Scientist: The target is nitrogen fixation protein NifU from Alphaproteobacteria.

Target sequence: MTVFAAAVPGIDSPPPRDDAARRALIEKTLDEIRPRLVRDGGDLALVAIRGRDVYVKMSGACAHCQLAAITLGGIQHRLMTALKTVVRVLPADLLEDDA

Starting nanobody, numbered sequentially: EVQLVESGGGLVQPGGSLRLSCTTSTSLSSIQQMGWYRQAPGKQRELVASILSFGSTNYADSMKGRFTISRDNARNTVFLEMNNLTTEDTAVYYCNAVRMDSRGRLPDYWGQGTQVTVSS

Co-folded model of the target and the binder:
Amino acid sequence: MTVFAAAVPGIDSPPPRDDAARRALIEKTLDEIRPRLVRDGGDLALVAIRGRDVYVKMSGACAHCQLAAITLGGIQHRLMTALKTVVRVLPADLLEDDA
Amino acid sequence: EVQLVESGGGLVQPGGSLRLSCTTSTSLSSIQQMGWYRQAPGKQRELVASILSFGSTNYADSMKGRFTISRDNARNTVFLEMNNLTTEDTAVYYCNAVRMDSRGRLPDYWGQGTQVTVSS
Repeated sequence: MTVFAAAVPGIDSPPPRDDAARRALIEKTLDEIRPRLVRDGGDLALVAIRGRDVYVKMSGACAHCQLAAITLGGIQHRLMTALKTVVRVLPADLLEDDA
Repeated sequence: EVQLVESGGGLVQPGGSLRLSCTTSTSLSSIQQMGWYRQAPGKQRELVASILSFGSTNYADSMKGRFTISRDNARNTVFLEMNNLTTEDTAVYYCNAVRMDSRGRLPDYWGQGTQVTVSS
């Protein structure tokens, strides 16, 4: 613990979460969801993965209002079921710089 | 803050079995994911198994069939049963928790690790 200010190898680094296989599974899962959204006049695109945060852009009718929040929650649940790991699905406009 | 205390590591012969325990300072019902990771000398830390709050489990491919993750919510404890151990399972095993914070983020919490050594 005396080396806390200097990185402790393997301890202060979270496990890799952005490897190619994980991204591919996220993309596959989102692609399985997209036909339902397209039927309802919307669409869905993966924008970024930052750790456990999955940023998506929704467009069309589903991009506005309360349906967007419900849809993001459903996407999150579907991803967690497919990945068997916890994620948080966020709208891509939250990728702007944090103050 | 989630504090994690691992136990159950030690020396075991090849082909043997070992059961690791991880007790949490916070109710398991409030923790979104528990997991076991391991790190062998000269290698990166890798997932062994994880379990979501709903009970869905995930295993690294090399551990499937040999290792079982489970939990006991009443005792705030998560277990890793390891069977048919080989020398390649020698590593420090870390308990991990992912608990949502007040801002909705999903930070990790780690135990100090417990050594598992498989040697004849």

Colleague: All structures and binding effects here are model predictions, not experimental findings.

Scientist: The first round gives the binder's CDR3 glutamine in place of Val98, tryptophan in place of Arg105 and tyrosine in place of Asp108. Val98 rests on target Arg52 and Val86, Arg105 grazes target Arg88, and Asp108 forms a salt bridge with target Arg52. Is the variant a poorer predicted binder than the starting template?

Colleague: Yes, far poorer, with no reliable pose. Losing both the salt bridge and a nonpolar contact may explain it.

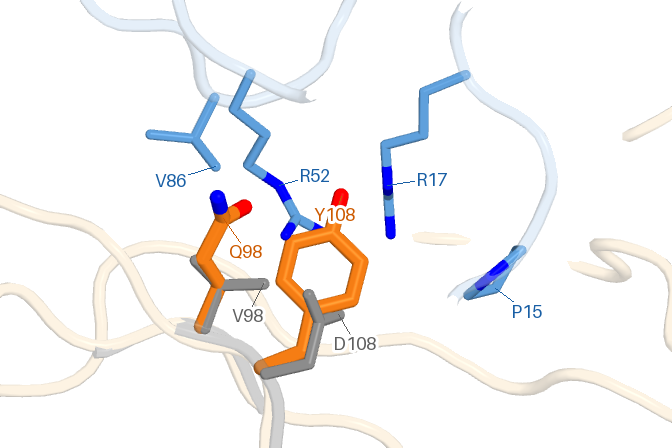
Tyr108 and Gln98 near target Arg52 and Val86, with old side chains gray, new ones orange and target residues blue. Throughout, dashed lines are the polar contacts of just the one model drawn; the text counts only contacts that most of the models share.

Scientist: Next come glutamine in place of Ser50, tryptophan in place of Gly104 and tyrosine in place of Arg105. Ser50, in CDR2, brushes target Lys84, Gly104's backbone hydrogen-bonds to target Arg88, and Arg105 grazes that arginine. Are these tolerated?

Colleague: No, much predicted affinity is lost, and the placement is uncertain. Added bulk could crowd the interface, but no mutation is isolated.

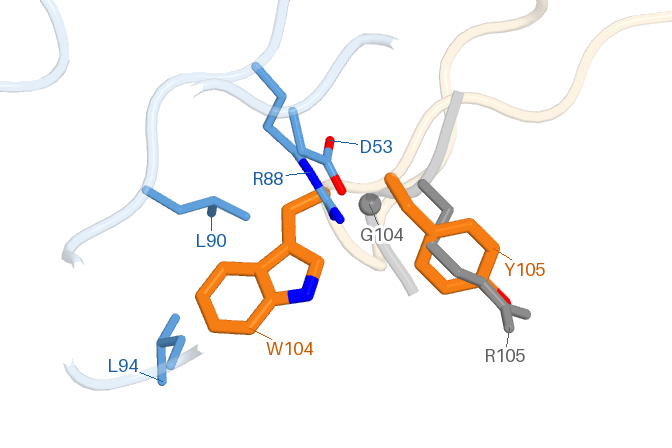
Trp104 and Tyr105 near target Asp53 and Arg88.

Scientist: Take serine in place of Thr57, aspartate in place of Asn96 and glutamate in place of Asp108. Thr57 skims target Lys84, Asn96 has no stable contact, and Asp108 pairs with target Arg52. Does the modelled interaction weaken?

Colleague: Yes, it weakens, and no convincing pose emerges. Glutamate keeps the charge, so its extra length or the other mutations may be responsible.

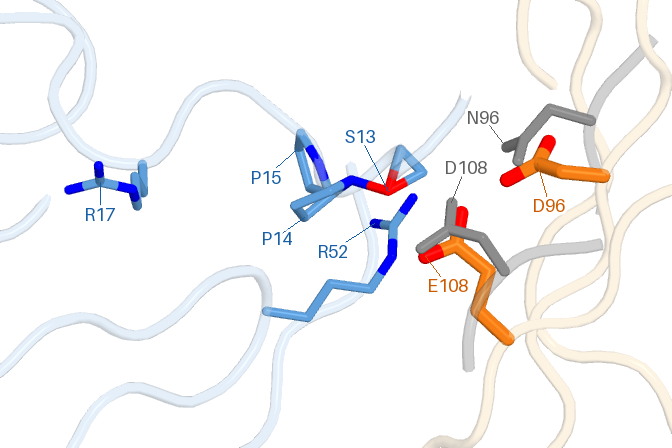
Glu108 and Asp96 with target Ser13, Pro14 and Arg52.

Scientist: Now isoleucine in place of Ser50, methionine in place of Asn96 and glycine in place of Leu106. The first two make little or no contact, while Leu106 lies against target Arg52, Val86 and Val87 and hydrogen-bonds to that arginine through its backbone. Is this a poorer binder?

Colleague: Yes, much poorer in the prediction, with no dependable placement. Glycine removes a well-packed side chain and loosens the loop, a plausible contributor.

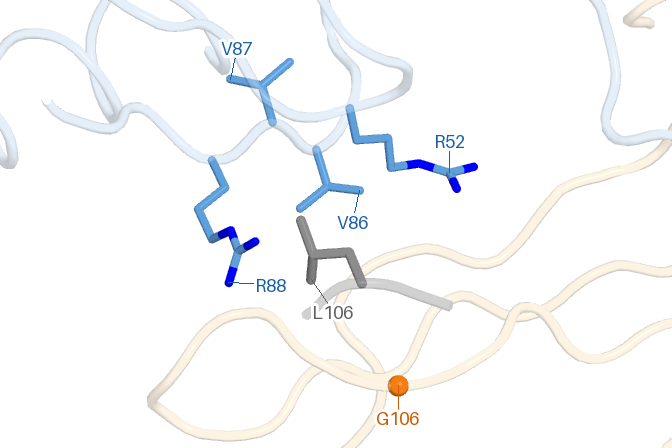
Gly106 near target Arg52, Val86, Val87 and Arg88.

Scientist: What about glutamate in place of Gln33, threonine in place of Arg105 and valine in place of Leu106? Gln33, in CDR1, hydrogen-bonds to target Thr85 and the backbone of Val86, and leans on that valine. Arg105 is peripheral and Leu106 well packed. Is affinity preserved?

Colleague: Yes, predicted affinity is about unchanged, so the template stays. In a shifted pose, Glu33 keeps both hydrogen bonds, and Thr105 still grazes target Arg88. Val106 and binder Met100 settle against that arginine, perhaps offsetting the loss of Leu106's contacts and of binder Leu52's contact with target Val86.

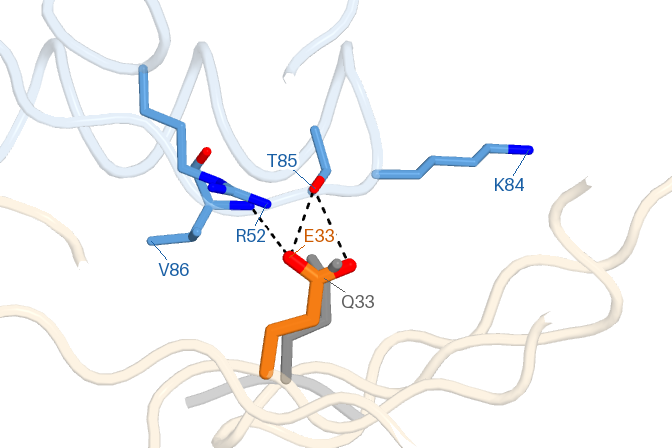
Glu33 near target Thr85 and Val86.

Scientist: Suppose we have phenylalanine in place of Ser50, histidine in place of Gly104 and lysine in place of Arg105, which sit by target Lys84 and Arg88. Does that weaken the interaction?

Colleague: Yes, it is predicted to weaken, and the pose is unresolved. Lysine is a mild change, so the two new rings are likelier suspects.

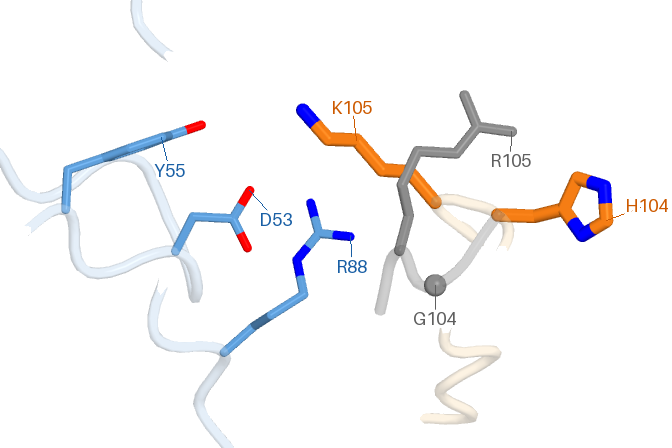
Lys105 and His104 near target Asp53, Tyr55 and Arg88.

Scientist: Then valine in place of Asn58, glutamine in place of Asn96 and methionine in place of Arg105. Only Asn58, in CDR2, makes a substantial contact, with target Lys84. Is the variant a poorer binder?

Colleague: Yes, the computed drop is large, with no trustworthy pose. Asparagine may suit that lysine better, though Asn96 could also matter by supporting CDR3.

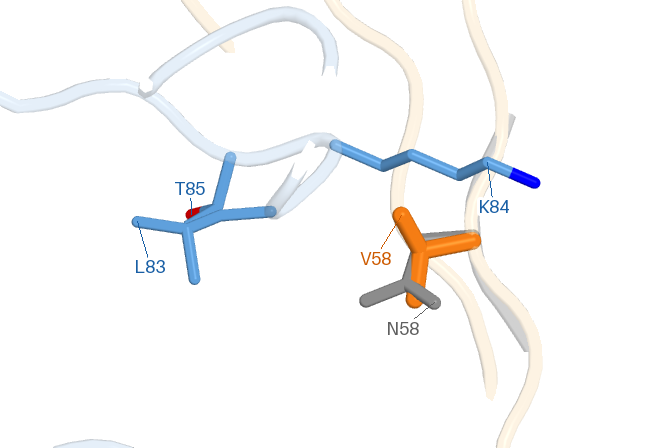
Val58 near target Leu83, Lys84 and Thr85.

Scientist: Here is a single mutation, leucine in place of Arg99, a CDR3 residue with no lasting target contact. Is it tolerated?

Colleague: No, predicted affinity falls and the pose becomes uncertain. The contacts don't explain why.

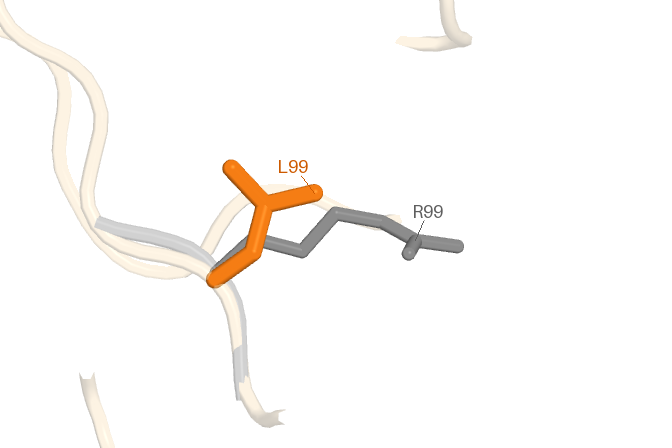
Leu99, with no target residue close enough to draw.

Scientist: Consider lysine in place of Gln32 and serine in place of Met100. Gln32, in CDR1, rests on target Val86, and Met100 has no regular partner. Does the interaction weaken?

Colleague: No, the modelled interaction tightens, and this becomes the template. Lys32 still rests on target Val86 and Ser100 remains free, so the contacts offer no explanation.

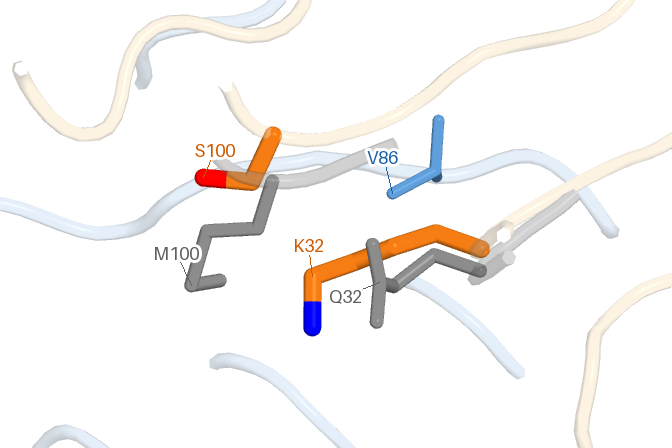
Lys32 and Ser100, shown with target Val86.

Scientist: Next are leucine in place of Phe54 and threonine in place of Arg103. Phe54, in CDR2, sits against His77 and Met80 on a target helix, while Arg103 only brushes target Arg88. Is this a poorer binder than the template?

Colleague: Yes, a far poorer one is predicted, without a settled pose. A flat aromatic ring may cover histidine and methionine better than leucine can, though both mutations could contribute.

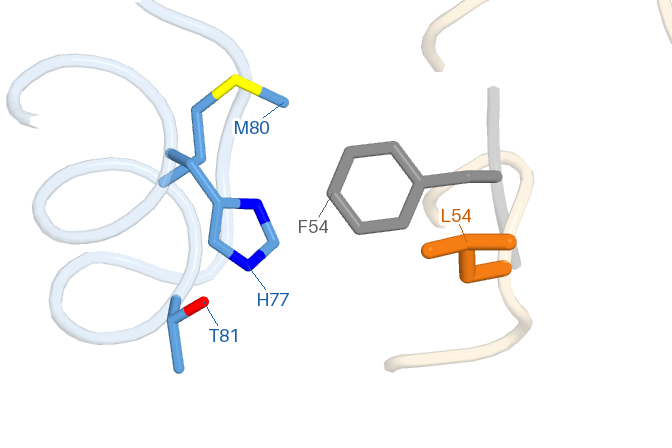
Leu54 near target His77, Met80 and Thr81.

Scientist: And asparagine in place of Arg103 alone, at that glancing contact with target Arg88? Is it tolerated?

Colleague: Yes, with computed affinity essentially unchanged, and the template keeps its arginine. Asn103 makes the same faint contact. This position apparently needs no positive charge, which points toward the loss of Phe54 in the previous round.

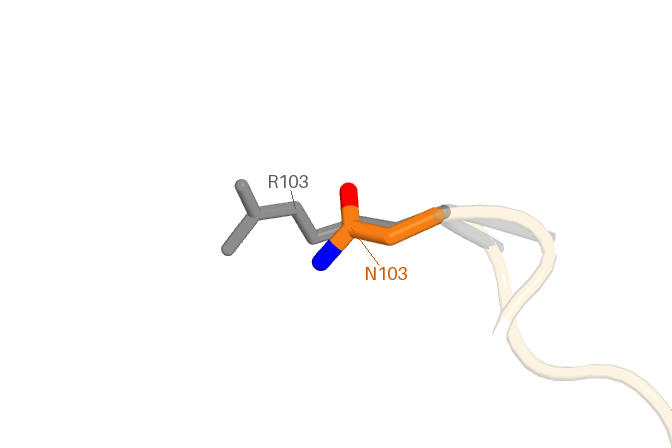
Asn103, with no target residue near enough to show.

Scientist: Now valine in place of Ser56, a CDR2 residue that just reaches target Lys84. Does it weaken the interaction?

Colleague: No, predicted binding strengthens, and Val56 joins the template. It now packs against target Lys84. Lysine has a long hydrocarbon stem beneath its charged tip, which valine probably covers better than serine does.

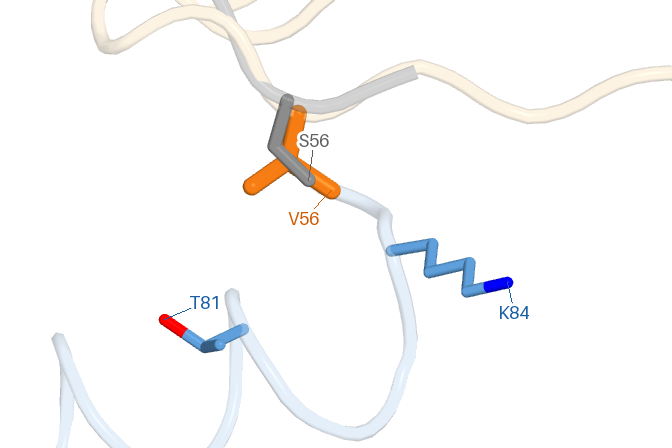
Val56 beside target Thr81 and Lys84.

Scientist: Take isoleucine in place of Gln33 and glutamine in place of Leu106. Gln33 hydrogen-bonds to target Thr85 and Val86. Leu106 touches target Arg52, Val86, Val87 and Arg88 and retains its backbone bond. Is the variant a poorer binder?

Colleague: Yes, much poorer by prediction, with no credible pose. Isoleucine's side chain cannot hydrogen-bond, and glutamine brings polarity to a partly greasy patch. The tolerated glutamate and valine preserved each position's character, which may be the difference.

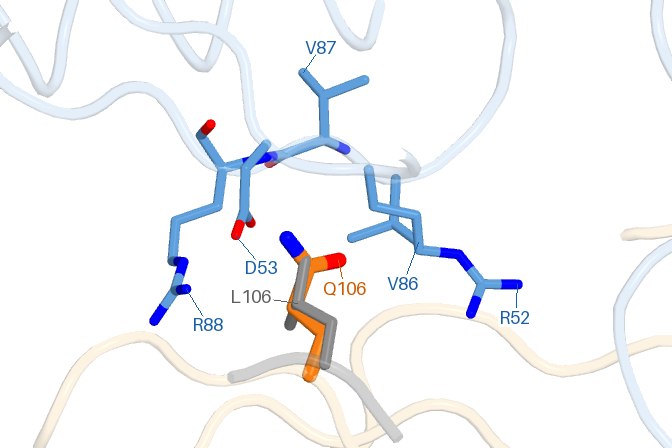
Gln106 near target Arg52, Val86, Val87 and Arg88.

Scientist: What of isoleucine in place of Val98, leucine in place of Arg99 and isoleucine in place of Pro107? Of these CDR3 residues, only Val98 has steady contacts, with target Arg52 and Val86. Are they tolerated?

Colleague: Yes, and predicted affinity even improves, so all three enter the template. Ile98 keeps both contacts, Leu99 has none, and Ile107 skims target Pro9. The pose shifts, with binder Lys32 leaving target Val86 and Leu106 losing its backbone bond. Fuller packing or a reshaped loop might account for the gain. Leu99 was unfavorable alone in an earlier template, so its effect may depend on context.

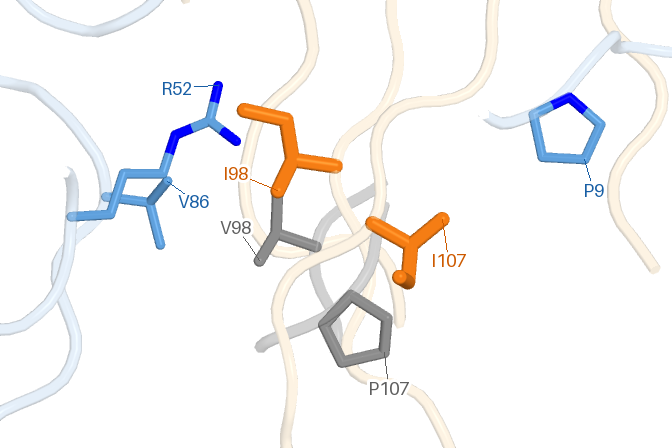
Ile98 and Ile107 near target Pro9, Arg52 and Val86.

Scientist: Then proline in place of Leu106 and glycine in place of Asp108. Leu106 lies on target Arg52 and Val86 through Arg88, while Asp108 touches target Ser13 and pairs with Arg52. Does the interaction weaken?

Colleague: Yes, sharply in the model, which finds no reliable pose. Proline constrains the backbone and glycine cannot form the salt bridge, so two anchors are probably disturbed together.

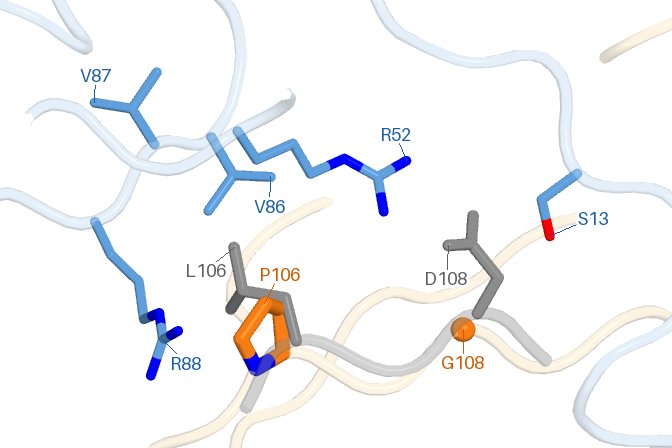
Pro106 and Gly108 with target Ser13, Arg52 and Val86.

Scientist: Consider aspartate in place of Ile98, which nestles against target Arg52 and Val86. Is that a poorer binder?

Colleague: Yes, a far poorer predicted binder, even though Asp98 forms a salt bridge with target Arg52 and still touches Val86. The pose moves, and binder Lys32 regains that valine while Leu52 loses it. The new ion pair probably cannot repay the cost of stripping water from a charge beside a nonpolar surface.

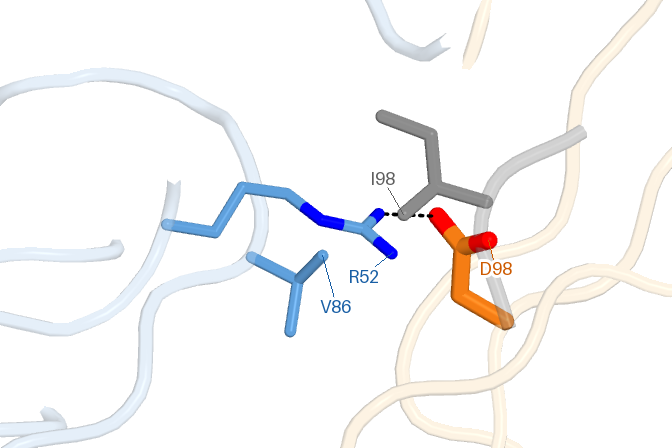
Asp98 beside target Arg52 and Val86.

Scientist: Next are threonine in place of Phe54, isoleucine in place of Val56 and phenylalanine in place of Gly104. The old residues meet target His77 and Met80, Lys84, and Arg88, respectively. Is affinity preserved?

Colleague: No, predicted affinity drops. In a shifted pose, Thr54 has no stable contact and binder Gln33 loses its bond to target Thr85. Those losses seem to outweigh Ile56 reaching target Thr81 and binder Asp108 bonding to target Ser13. Phe104 keeps the backbone bond to target Arg88, so that bond does not require glycine.

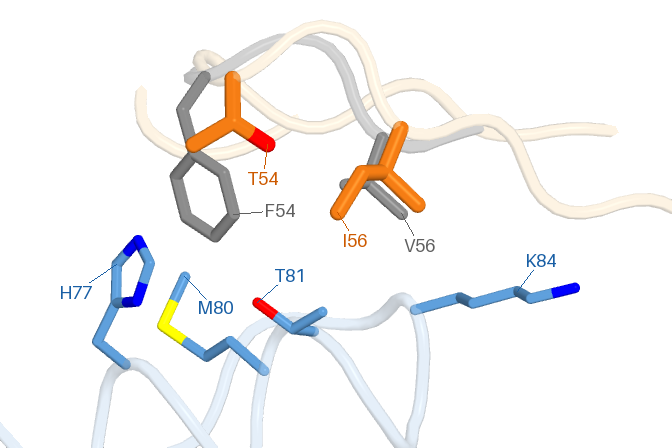
Ile56 and Thr54 with target His77, Met80, Thr81 and Lys84.

Scientist: What about asparagine in place of Leu52? This CDR2 leucine sits among target Met80, Lys84, Thr85 and Val86. Does the interaction weaken?

Colleague: Yes, the predicted loss is large, and no clear pose remains. Asparagine is similar in size but polar, so this site probably needs hydrophobic packing.

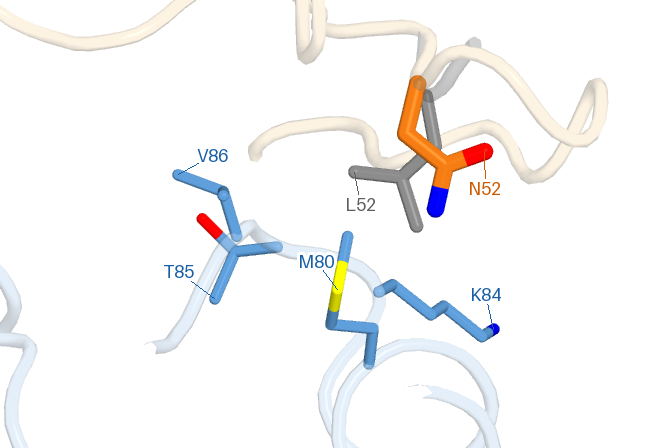
Asn52 near target Met80, Lys84, Thr85 and Val86.

Scientist: Which design is best overall?

Colleague: The template carrying Lys32, Val56, Ile98, Leu99, Ser100 and Ile107. It is predicted to bind far better than the start, although its modelled interface is only moderately certain.

Final sequence: EVQLVESGGGLVQPGGSLRLSCTTSTSLSSIKQMGWYRQAPGKQRELVASILSFGVTNYADSMKGRFTISRDNARNTVFLEMNNLTTEDTAVYYCNAILSDSRGRLIDYWGQGTQVTVSS

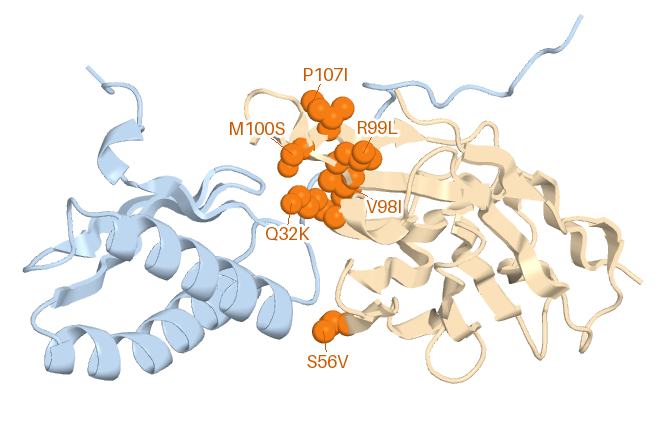
The final complex, with the target pale blue, the binder pale orange and the changed side chains as orange spheres.

Scientist: So what does this target want from a binder?

Colleague: The predictions favor nonpolar cover for the target stretch from Met80 to Arg88, edged with polar contacts. In CDR2, that means Leu52 at the center, aromatic Phe54 on target His77 and Met80, and Val56 beside Asn58 on target Lys84. In CDR3, hydrophobic Ile98 and Leu106 cover target Arg52 and Val86, while Asp108 supplies the salt bridge to that arginine.

Position 33 appears to need a hydrogen-bonding side chain for target Thr85 and Val86, and the backbone at 104 bonds to target Arg88. Framework Tyr37 and Trp110 rest on target Pro14, the tryptophan also on Ile11, though neither is varied.

The predictions most directly disfavor a polar residue at 52 and a negative charge at 98. Variants that drop the ring at 54, replace Asp108, or put glycine, proline or glutamine at 106 also fare worse, but always alongside other mutations.